The target is a Fido domain-containing protein from Rhodobacterales, possibly a single domain of it.

Target sequence: MPRFEPLSELKDTRFLNREDVDFFHEEILNPGQILGYKCLPDLLGAIGRPVNALYYDPDCDLVKVAAYYWHGISTSHGYIDGNKRTGFVSATNFLLMNGISFEAPDHAVGRMIEKLFENNTAEGDHFDLDVLENILRRHCHWS

Starting minibinder sequence: DKEYLILLALSMIRNAVNPFKFFVYVDDDDDDDDDLDDDEREEKAAKEMKGLVERLKKKIEELQ

This is the structural model for those sequences.
């Protein structure tokens, strides 16, 4: 599986701020879903967590940061609707803005993600940070 | 910062090809739709991504 350098060895990593995540959220809502925050402090905590990884996770790399965004935003209940989609979009756009593409081969990856949110994989996997990190590492490459 | 917002929109357009087309699997509605088969999900994804790309292109034009 491809490996990436730790954040401490990279130059100018572009982290997301709340305005970035709001931009993603507004664009990906389905018709009928409600725009707006449910718990802004939860969202802010989720967005801040990957930045803090520089201080306590010396092996953290761009893929791990993306997993933190995906997991944190998806589980935060920060928005009224669209938290799961916003988490995924934030993770994959964070990666792309830092030069890494996520490319899934077919709908099997989509069905696996759906089942993780429902706790219904054949392996009994849960929506956990390390499971999300593994998915990203299997499908990411430098652009 | 108009330049940065254009960059965000462009990154979403690029990801609309892959991986965003899998949004039909990442849905916060709990009722979800186990009713759709893979062909129906592909068609829904294609329609949704076309709409997303059109909206993002319009935002880029407005920012320039």
């Amino acid at each position: 599986m491809p490996r990436f350098e730790p954040l401490s060895e990279l130059k100018d990593t572009r982290f997301l701020n709340r305005e970035d995540v709001d931009f993603f959220h507004e664009e990906i809502l389905n018709p009928g879903q409600i725009l707006g925050y449910k718990c802004l402090p939860d969202l802010l905590g989720a967005i801040g967590r990957p930045v803090n990884a520089l201080y306590y996770d010396p092996d953290c790399d761009l893929v791990k940061v993306a997993a933190y965004y995906w997991h944190g935003i998806s589980t935060s209940h920060g928005y009224i609707d669209g938290n799961k989609r916003t988490g995924f979009v934030s993770a994959t756009n964070f990666l792309l803005m830092n030069g890494i593409s996520f490319e899934a081969p077919d709908h099997a990856v989509g069905r696996m993600i759906e089942k993780l949110f429902e706790n219904n994989t054949a392996e009994g996997d849960h929506f956990d940070l390390d499971v999300l990190e593994n998915i990203l590492r299997r499908h990411c490459h430098w652009s | 910062d108009k330049e940065y917002l254009i960059l965000l929109a462009l990154s979403m357009i690029r990801n609309a090809v892959n991986p965003f087309k899998f949004f039909v699997y990442v849905d916060d509605d709990d009722d979800d739709d186990d009713d759709l088969d893979d062909d129906e999900r592909e068609e829904k994804a294609a329609k949704e991504m076309k709409g997303l790309v059109e909206r993002l292109k319009k935002k880029i034009e407005e920012l320039q």

Nothing here is measured: every structure and every effect on binding comes from computational prediction.

## Trial 1

With valine in place of Met12, threonine in place of Arg14 and serine in place of Asp27, the binder likely ranks far below the starting design, which remains the template, our best design so far. In the template's first helix, Met12 lies against target Phe23, Phe24 and Glu27, and Arg14 against target Leu96, while the loop residue Asp27 hardly meets the target. Shorter side chains may leave the helix poorly anchored, but the variant cannot be placed reliably, so the cause is uncertain.

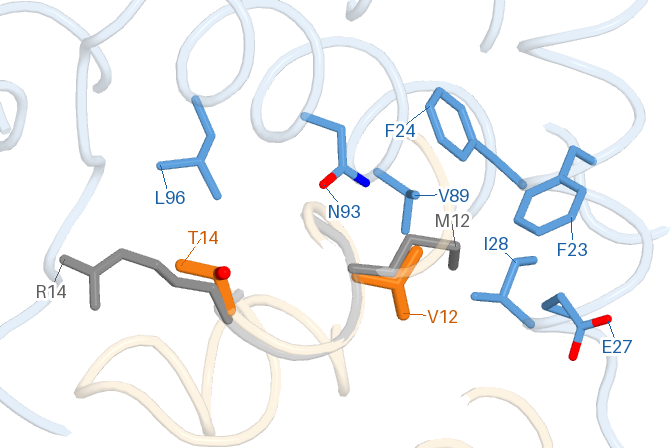
Valine in place of Met12 and threonine in place of Arg14, overlaid on the template's pose near target Phe23, Phe24 and Leu96, with old side chains gray, new ones orange and target residues blue. Only one of the repeated predictions is pictured each time, with dashes for its possible hydrogen bonds; the text goes by what most predictions agree on, which may be fewer bonds.

## Trial 2

Given threonine in place of Tyr25 and histidine in place of Asp27, predicted binding drops, and the template stands. Binder Tyr25 hydrogen-bonds to target His107 and covers Gly110, Arg111 and Glu114, a surface that the smaller threonine only grazes. The new histidine hydrogen-bonds to target Glu114, apparently too little compensation.

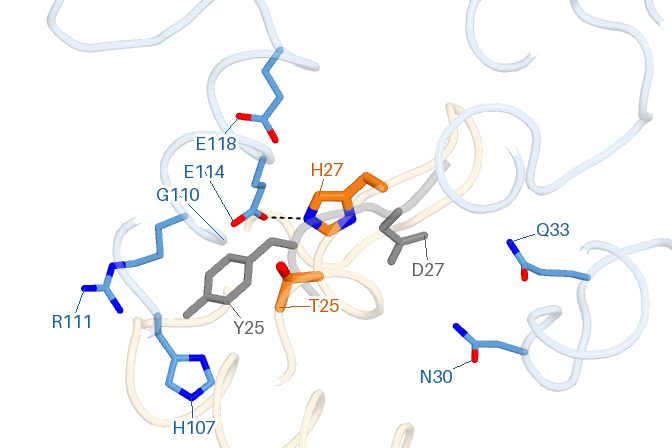
Threonine in place of Tyr25 and histidine in place of Asp27, with target His107, Arg111 and Glu114.

## Trial 3

The modelled interface with valine in place of Ser11 is more stable, and this variant becomes the template. The serine hydrogen-bonds to target Asn93; valine gives up that bond and nestles against Asn93, Leu96 and Met97. Covering this largely nonpolar patch is probably worth more than the polar contact.

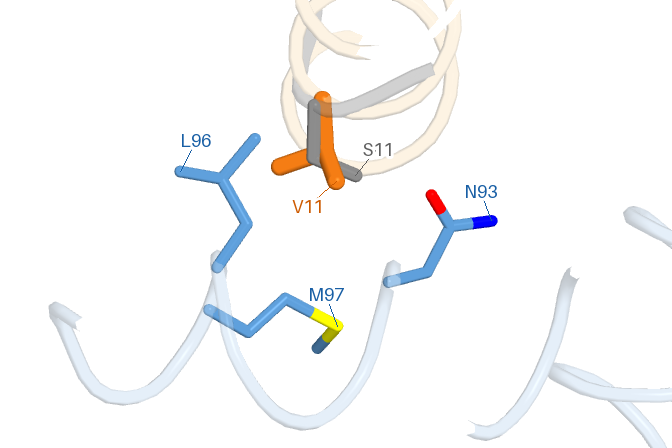
Valine in place of Ser11, with target Asn93, Leu96 and Met97.

## Trial 4

The variant with isoleucine in place of Val11, histidine in place of Phe22 and lysine in place of Leu56 is predicted to bind much less strongly and is set aside. In the template, Val11 occupies the patch at target Leu96, Phe22 rests on target Ala104, Asp106 and His107, and Leu56, in the second helix, meets target Glu27. No dependable pose emerges, so we cannot tell whether added bulk or added polarity is responsible.

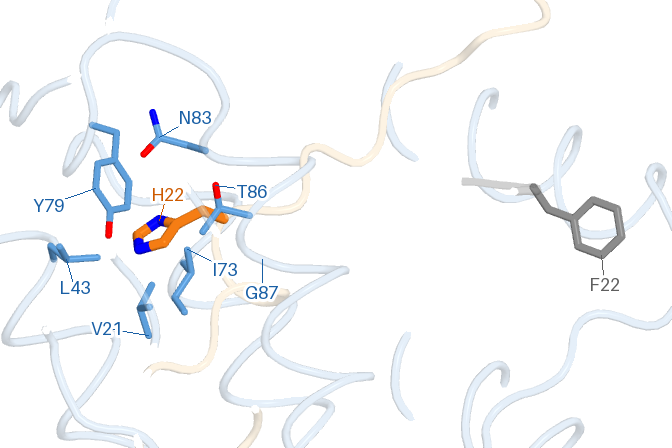
Histidine in place of Phe22, overlaid on the template's pose, with target Tyr79, Asn83 and Thr86 among the residues drawn.

## Trial 5

With isoleucine in place of Lys21 and glutamate in place of Asp30, recognition of the target is expected to deteriorate sharply, so the template stays. Neither original residue has a steady contact, nor does the glutamate. Isoleucine reaches target Phe88 and Phe102, but the binder shifts, and its Leu8 and Val11 lose target Met97. A new hydrophobic contact may cost more than it earns if it displaces existing ones.

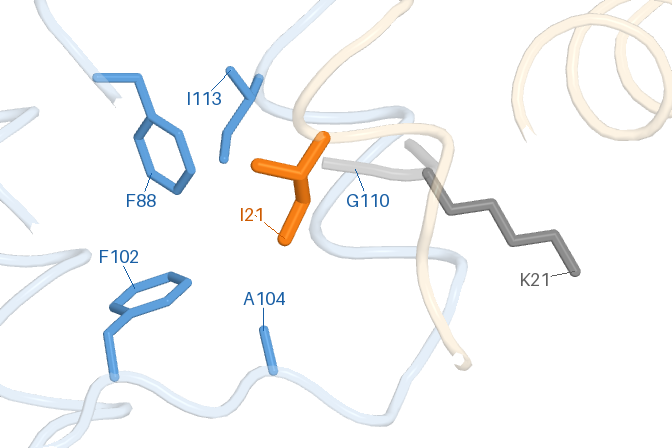
Isoleucine in place of Lys21 near target Phe88 and Phe102, with the old binder overlaid on the new pose.

## Trial 6

Together, arginine in place of Tyr4, alanine in place of Leu5 and phenylalanine in place of Leu7 have a favorable predicted effect on binding, and all enter the template. Where tyrosine hydrogen-bonds to target Asp20, arginine forms a salt bridge and also bonds to the backbone of target Phe15. Phenylalanine lies against target Arg14 and Met97, whereas Leu7 only brushes Arg14. These gains plausibly outweigh alanine's reduced contact with target Phe23.

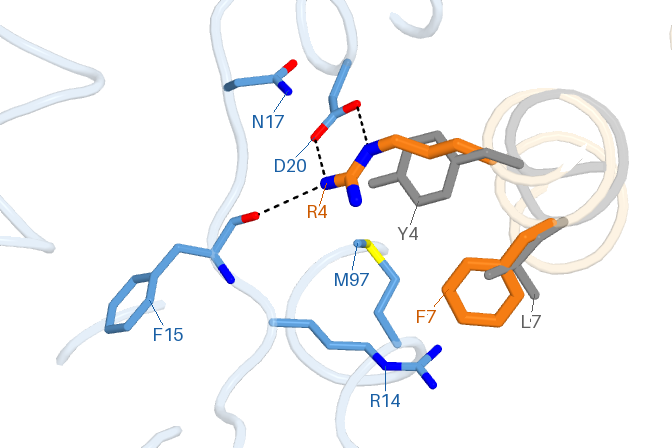
Arginine in place of Tyr4 and phenylalanine in place of Leu7, with target Arg14, Phe15, Asp20 and Met97.

## Trial 7

With isoleucine in place of Phe22 and phenylalanine in place of Leu36, the binder likely ranks below the template, which we keep. Binder position 22 moves from target Ala104, Asp106 and His107 to Phe88, Gly110 and Ile113, while loop position 36 makes no steady contact either way. The new surroundings seem suitable for isoleucine, so these contacts do not explain the decline, though binder Arg4 and Phe7 each lose a contact.

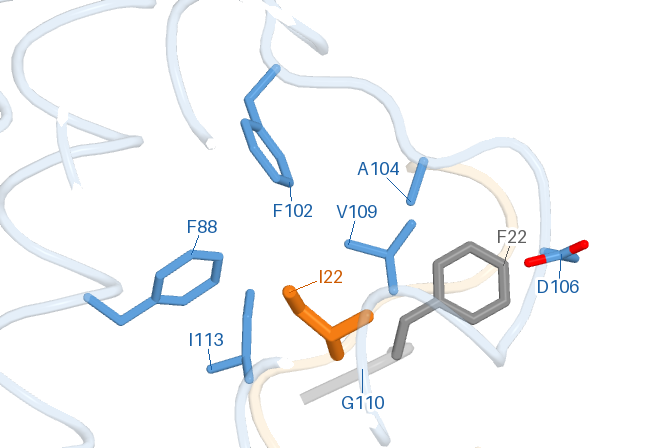
Isoleucine in place of Phe22, with target Phe88, Ala104, Gly110 and Ile113.

## Trial 8

Given isoleucine in place of both Pro19 and Leu52, predicted binding rises, and the pair is carried forward. Binder position 19 trades target Phe88, Thr92 and Phe102 for Val89, and position 52 trades target Glu27 for Ile28. Binder Asn18 gains a hydrogen bond to the backbone of target Phe102. Both isoleucines find aliphatic partners, and removing proline may regularize the first helix, but neither edit can be credited alone.

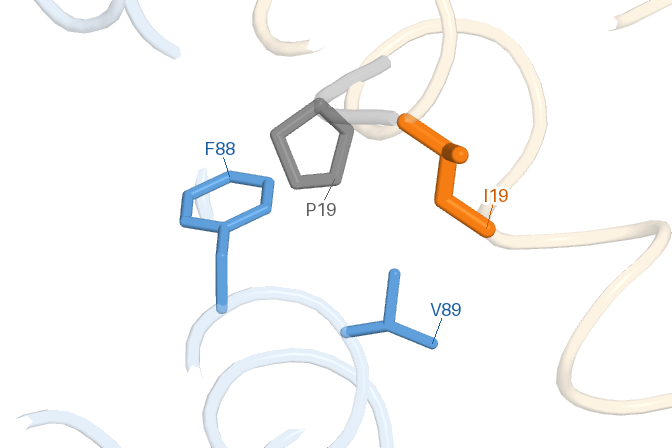
Isoleucine in place of Pro19 near target Phe88 and Val89, with the old binder overlaid on the new pose.

## Trial 9

The modelled interface with valine in place of Phe23 is far less stable, and the template keeps its phenylalanine. That ring spans target Ile28, Arg85 and Val89. Valine retains contact with Arg85, including the backbone hydrogen bond, but loses both aliphatic partners. Since this is the only edit, the site appears to need a large hydrophobic side chain.

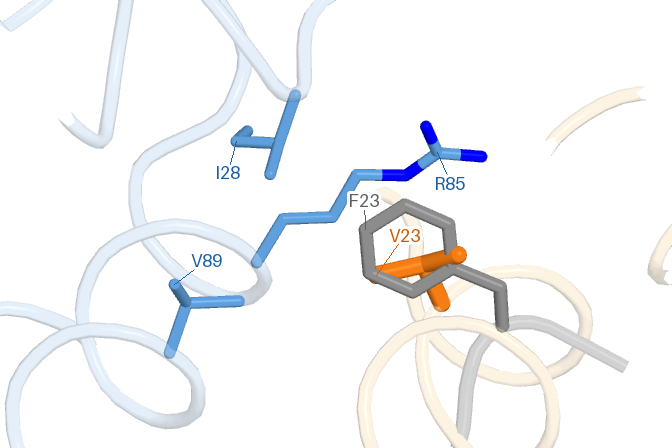
Valine in place of Phe23, with target Ile28, Arg85 and Val89.

## Trial 10

The variant with alanine in place of Asn18 and glutamate in place of Asp38 is predicted to bind about as strongly as the template, which is retained. Alanine gives up the hydrogen bond to target Phe102 and touches Ala104 instead. Binder Asp38 has no steady partner, but the longer glutamate hydrogen-bonds to target His107 and forms a salt bridge with Arg111. Gain and loss may cancel, or both may matter little.

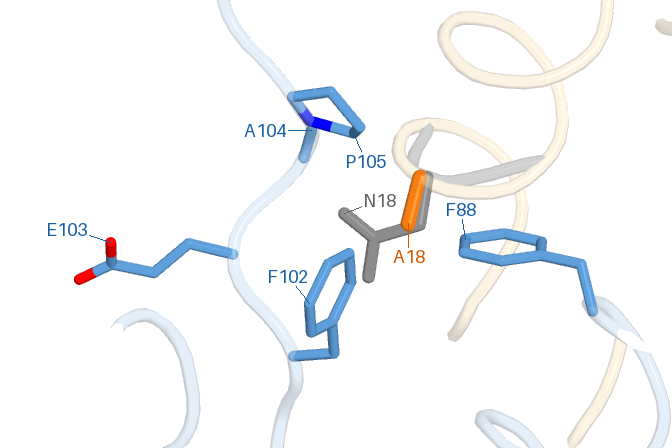
Alanine in place of Asn18, with target Phe102 and Ala104.

## Trial 11

With arginine in place of Phe7, alanine in place of Val11 and phenylalanine in place of Ile52, recognition is expected to deteriorate greatly, and none is adopted. Arginine loses target Met97 and brings positive charge near target Arg14. Alanine scarcely reaches the patch that valine covers, and phenylalanine meets target Glu27 instead of Ile28. Charge repulsion and lost nonpolar contact could both contribute.

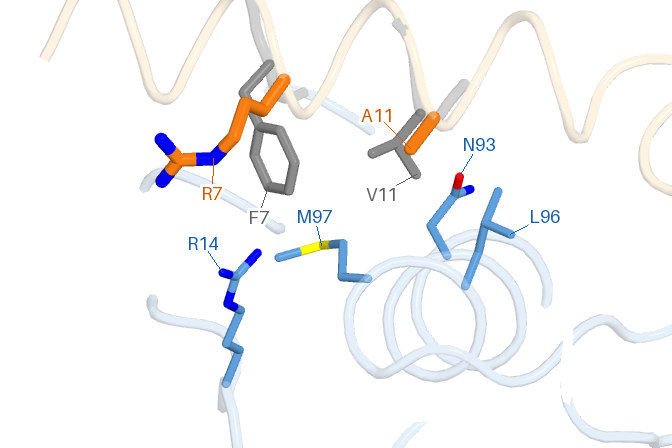
Alanine in place of Val11 and arginine in place of Phe7, with target Arg14, Asn93, Leu96 and Met97.

## Trial 12

The predicted effect of histidine in place of Tyr25, asparagine in place of Asp29 and serine in place of Glu54 is strongly unfavorable, leaving the template unchanged. Histidine stays against target Gly110 and Arg111 and bonds to His107 and Glu114, but loses tyrosine's hydrogen bond to Arg111. Asparagine loses the bond to target Gln33, and binder position 54 has no steady contact either way. Binder Phe20 and Val24 also leave target His107, though the contacts only partly explain so large a fall.

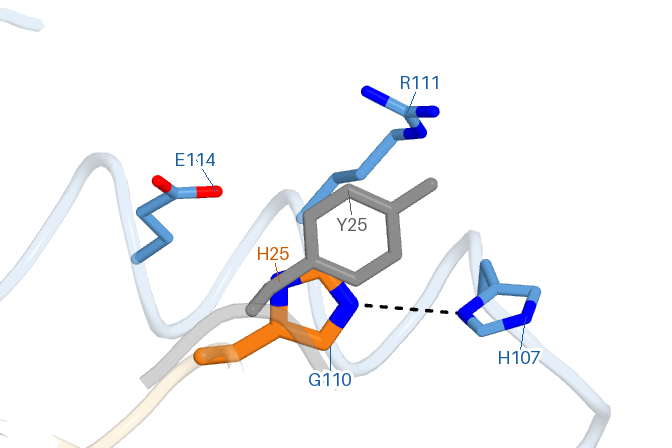
Histidine in place of Tyr25, with target His107, Gly110, Arg111 and Glu114.

## Trial 13

With tyrosine in place of Arg4, alanine in place of Val11 and phenylalanine in place of Ile52, the binder likely ranks far below the template, which stays. Tyrosine replaces the salt bridge to target Asp20 with a hydrogen bond. Again alanine only skims target Asn93, Leu96 and Met97, and phenylalanine exchanges Ile28 for Glu27. These two edits recur from trial 11, casting suspicion on the pair without separating them.

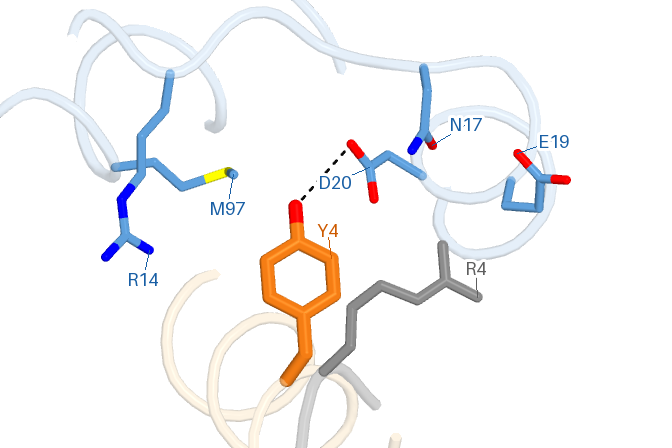
Tyrosine in place of Arg4, with target Arg14, Asp20 and Met97.

## Trial 14

Given histidine in place of Arg4, leucine in place of Phe23 and tyrosine in place of Asp27, predicted binding drops, and we keep the template. Histidine hydrogen-bonds to target Asp20 without the salt bridge. Leucine touches target Arg85 but, like valine earlier, misses Ile28 and Val89. Tyrosine's backbone bonds to target Lys84, which the aspartate only grazes, but this seems insufficient to offset the losses.

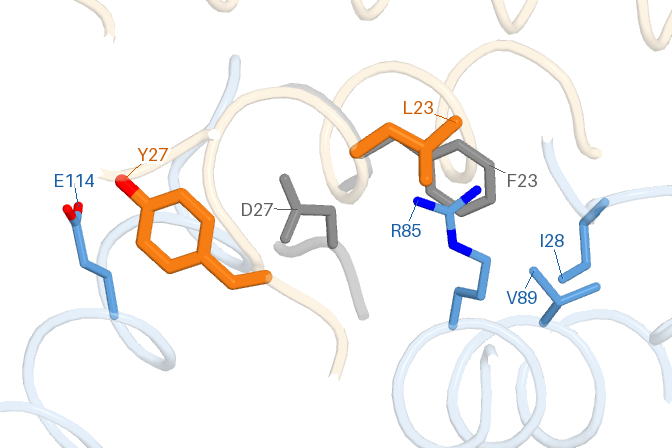
Leucine in place of Phe23 and tyrosine in place of Asp27, with target Ile28, Arg85, Val89 and Glu114.

## Trial 15

The modelled interface with lysine in place of Ile19 and alanine in place of Val24 is much less stable, so neither is kept. Lysine leaves target Val89 for Phe88, and alanine loses valine's contact with target His107. Placing a charge on a hydrophobic surface is probably costly, though the smaller residue at binder position 24 may share the blame.

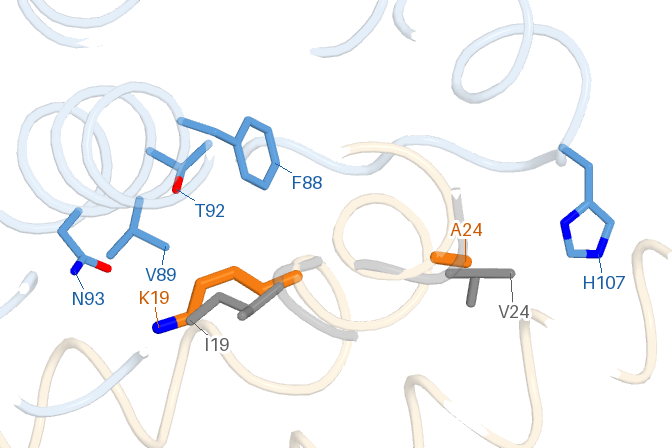
Lysine in place of Ile19 and alanine in place of Val24, with target Phe88, Val89 and His107.

## Trial 16

The variant with arginine in place of Phe7, glutamine in place of Glu48 and leucine in place of Ile52 is predicted to bind less strongly, and the template stands. Arginine again leaves target Met97 and sits near the like-charged Arg14. Glutamine keeps the hydrogen bond to target Asn30, but reduces the salt bridge with Arg85 to a hydrogen bond. Leucine meets target Glu27 instead of Ile28. Any of these could contribute.

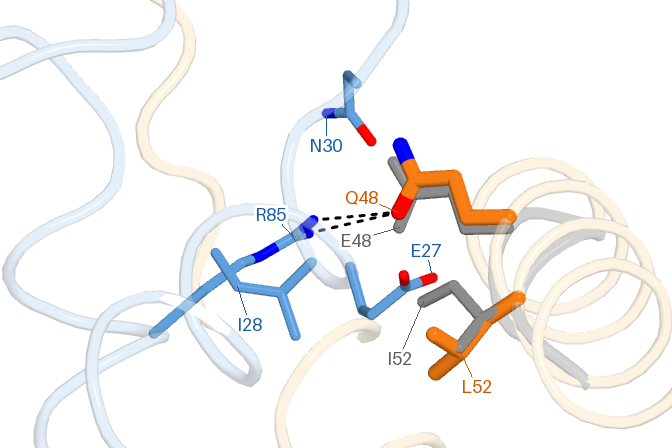
Glutamine in place of Glu48 and leucine in place of Ile52, with target Glu27, Ile28, Asn30 and Arg85.

## What the target wants

The best design comes from trial 8 and also carries the edits of trials 3 and 6. It is predicted to bind far better than the start, with a confidently modelled interface.

Final sequence: DKERAIFLALVMIRNAVNIFKFFVYVDDDDDDDDDLDDDEREEKAAKEMKGIVERLKKKIEELQ

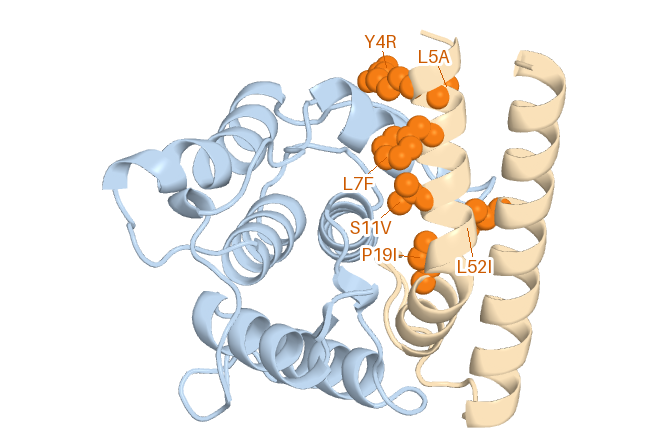
The final complex, with the target pale blue, the binder pale orange and side chains that differ from the start as orange spheres.

The predictions favor a first helix that covers the target's nonpolar surfaces. The clearest evidence, from single edits, supports binder Val11 against target Leu96 and Met97, and the large ring of binder Phe23 across target Ile28, Arg85 and Val89. Combined edits suggest keeping binder Phe7 on target Met97, Met12 on target Phe23 and Phe24, Ile19 on target Val89, and Phe22 and Tyr25 around target Gly110. In the second helix, they favor Ile52 on target Ile28.

Around this core, the predictions favor complementary charges, with binder Arg4 facing target Asp20 and binder Glu48 facing target Arg85, though neither is tested alone. They argue against shrinking binder positions 11, 23 or 25, placing positive charge at 7 or 19, and adding hydrophobic contacts that pull the binder out of its pose.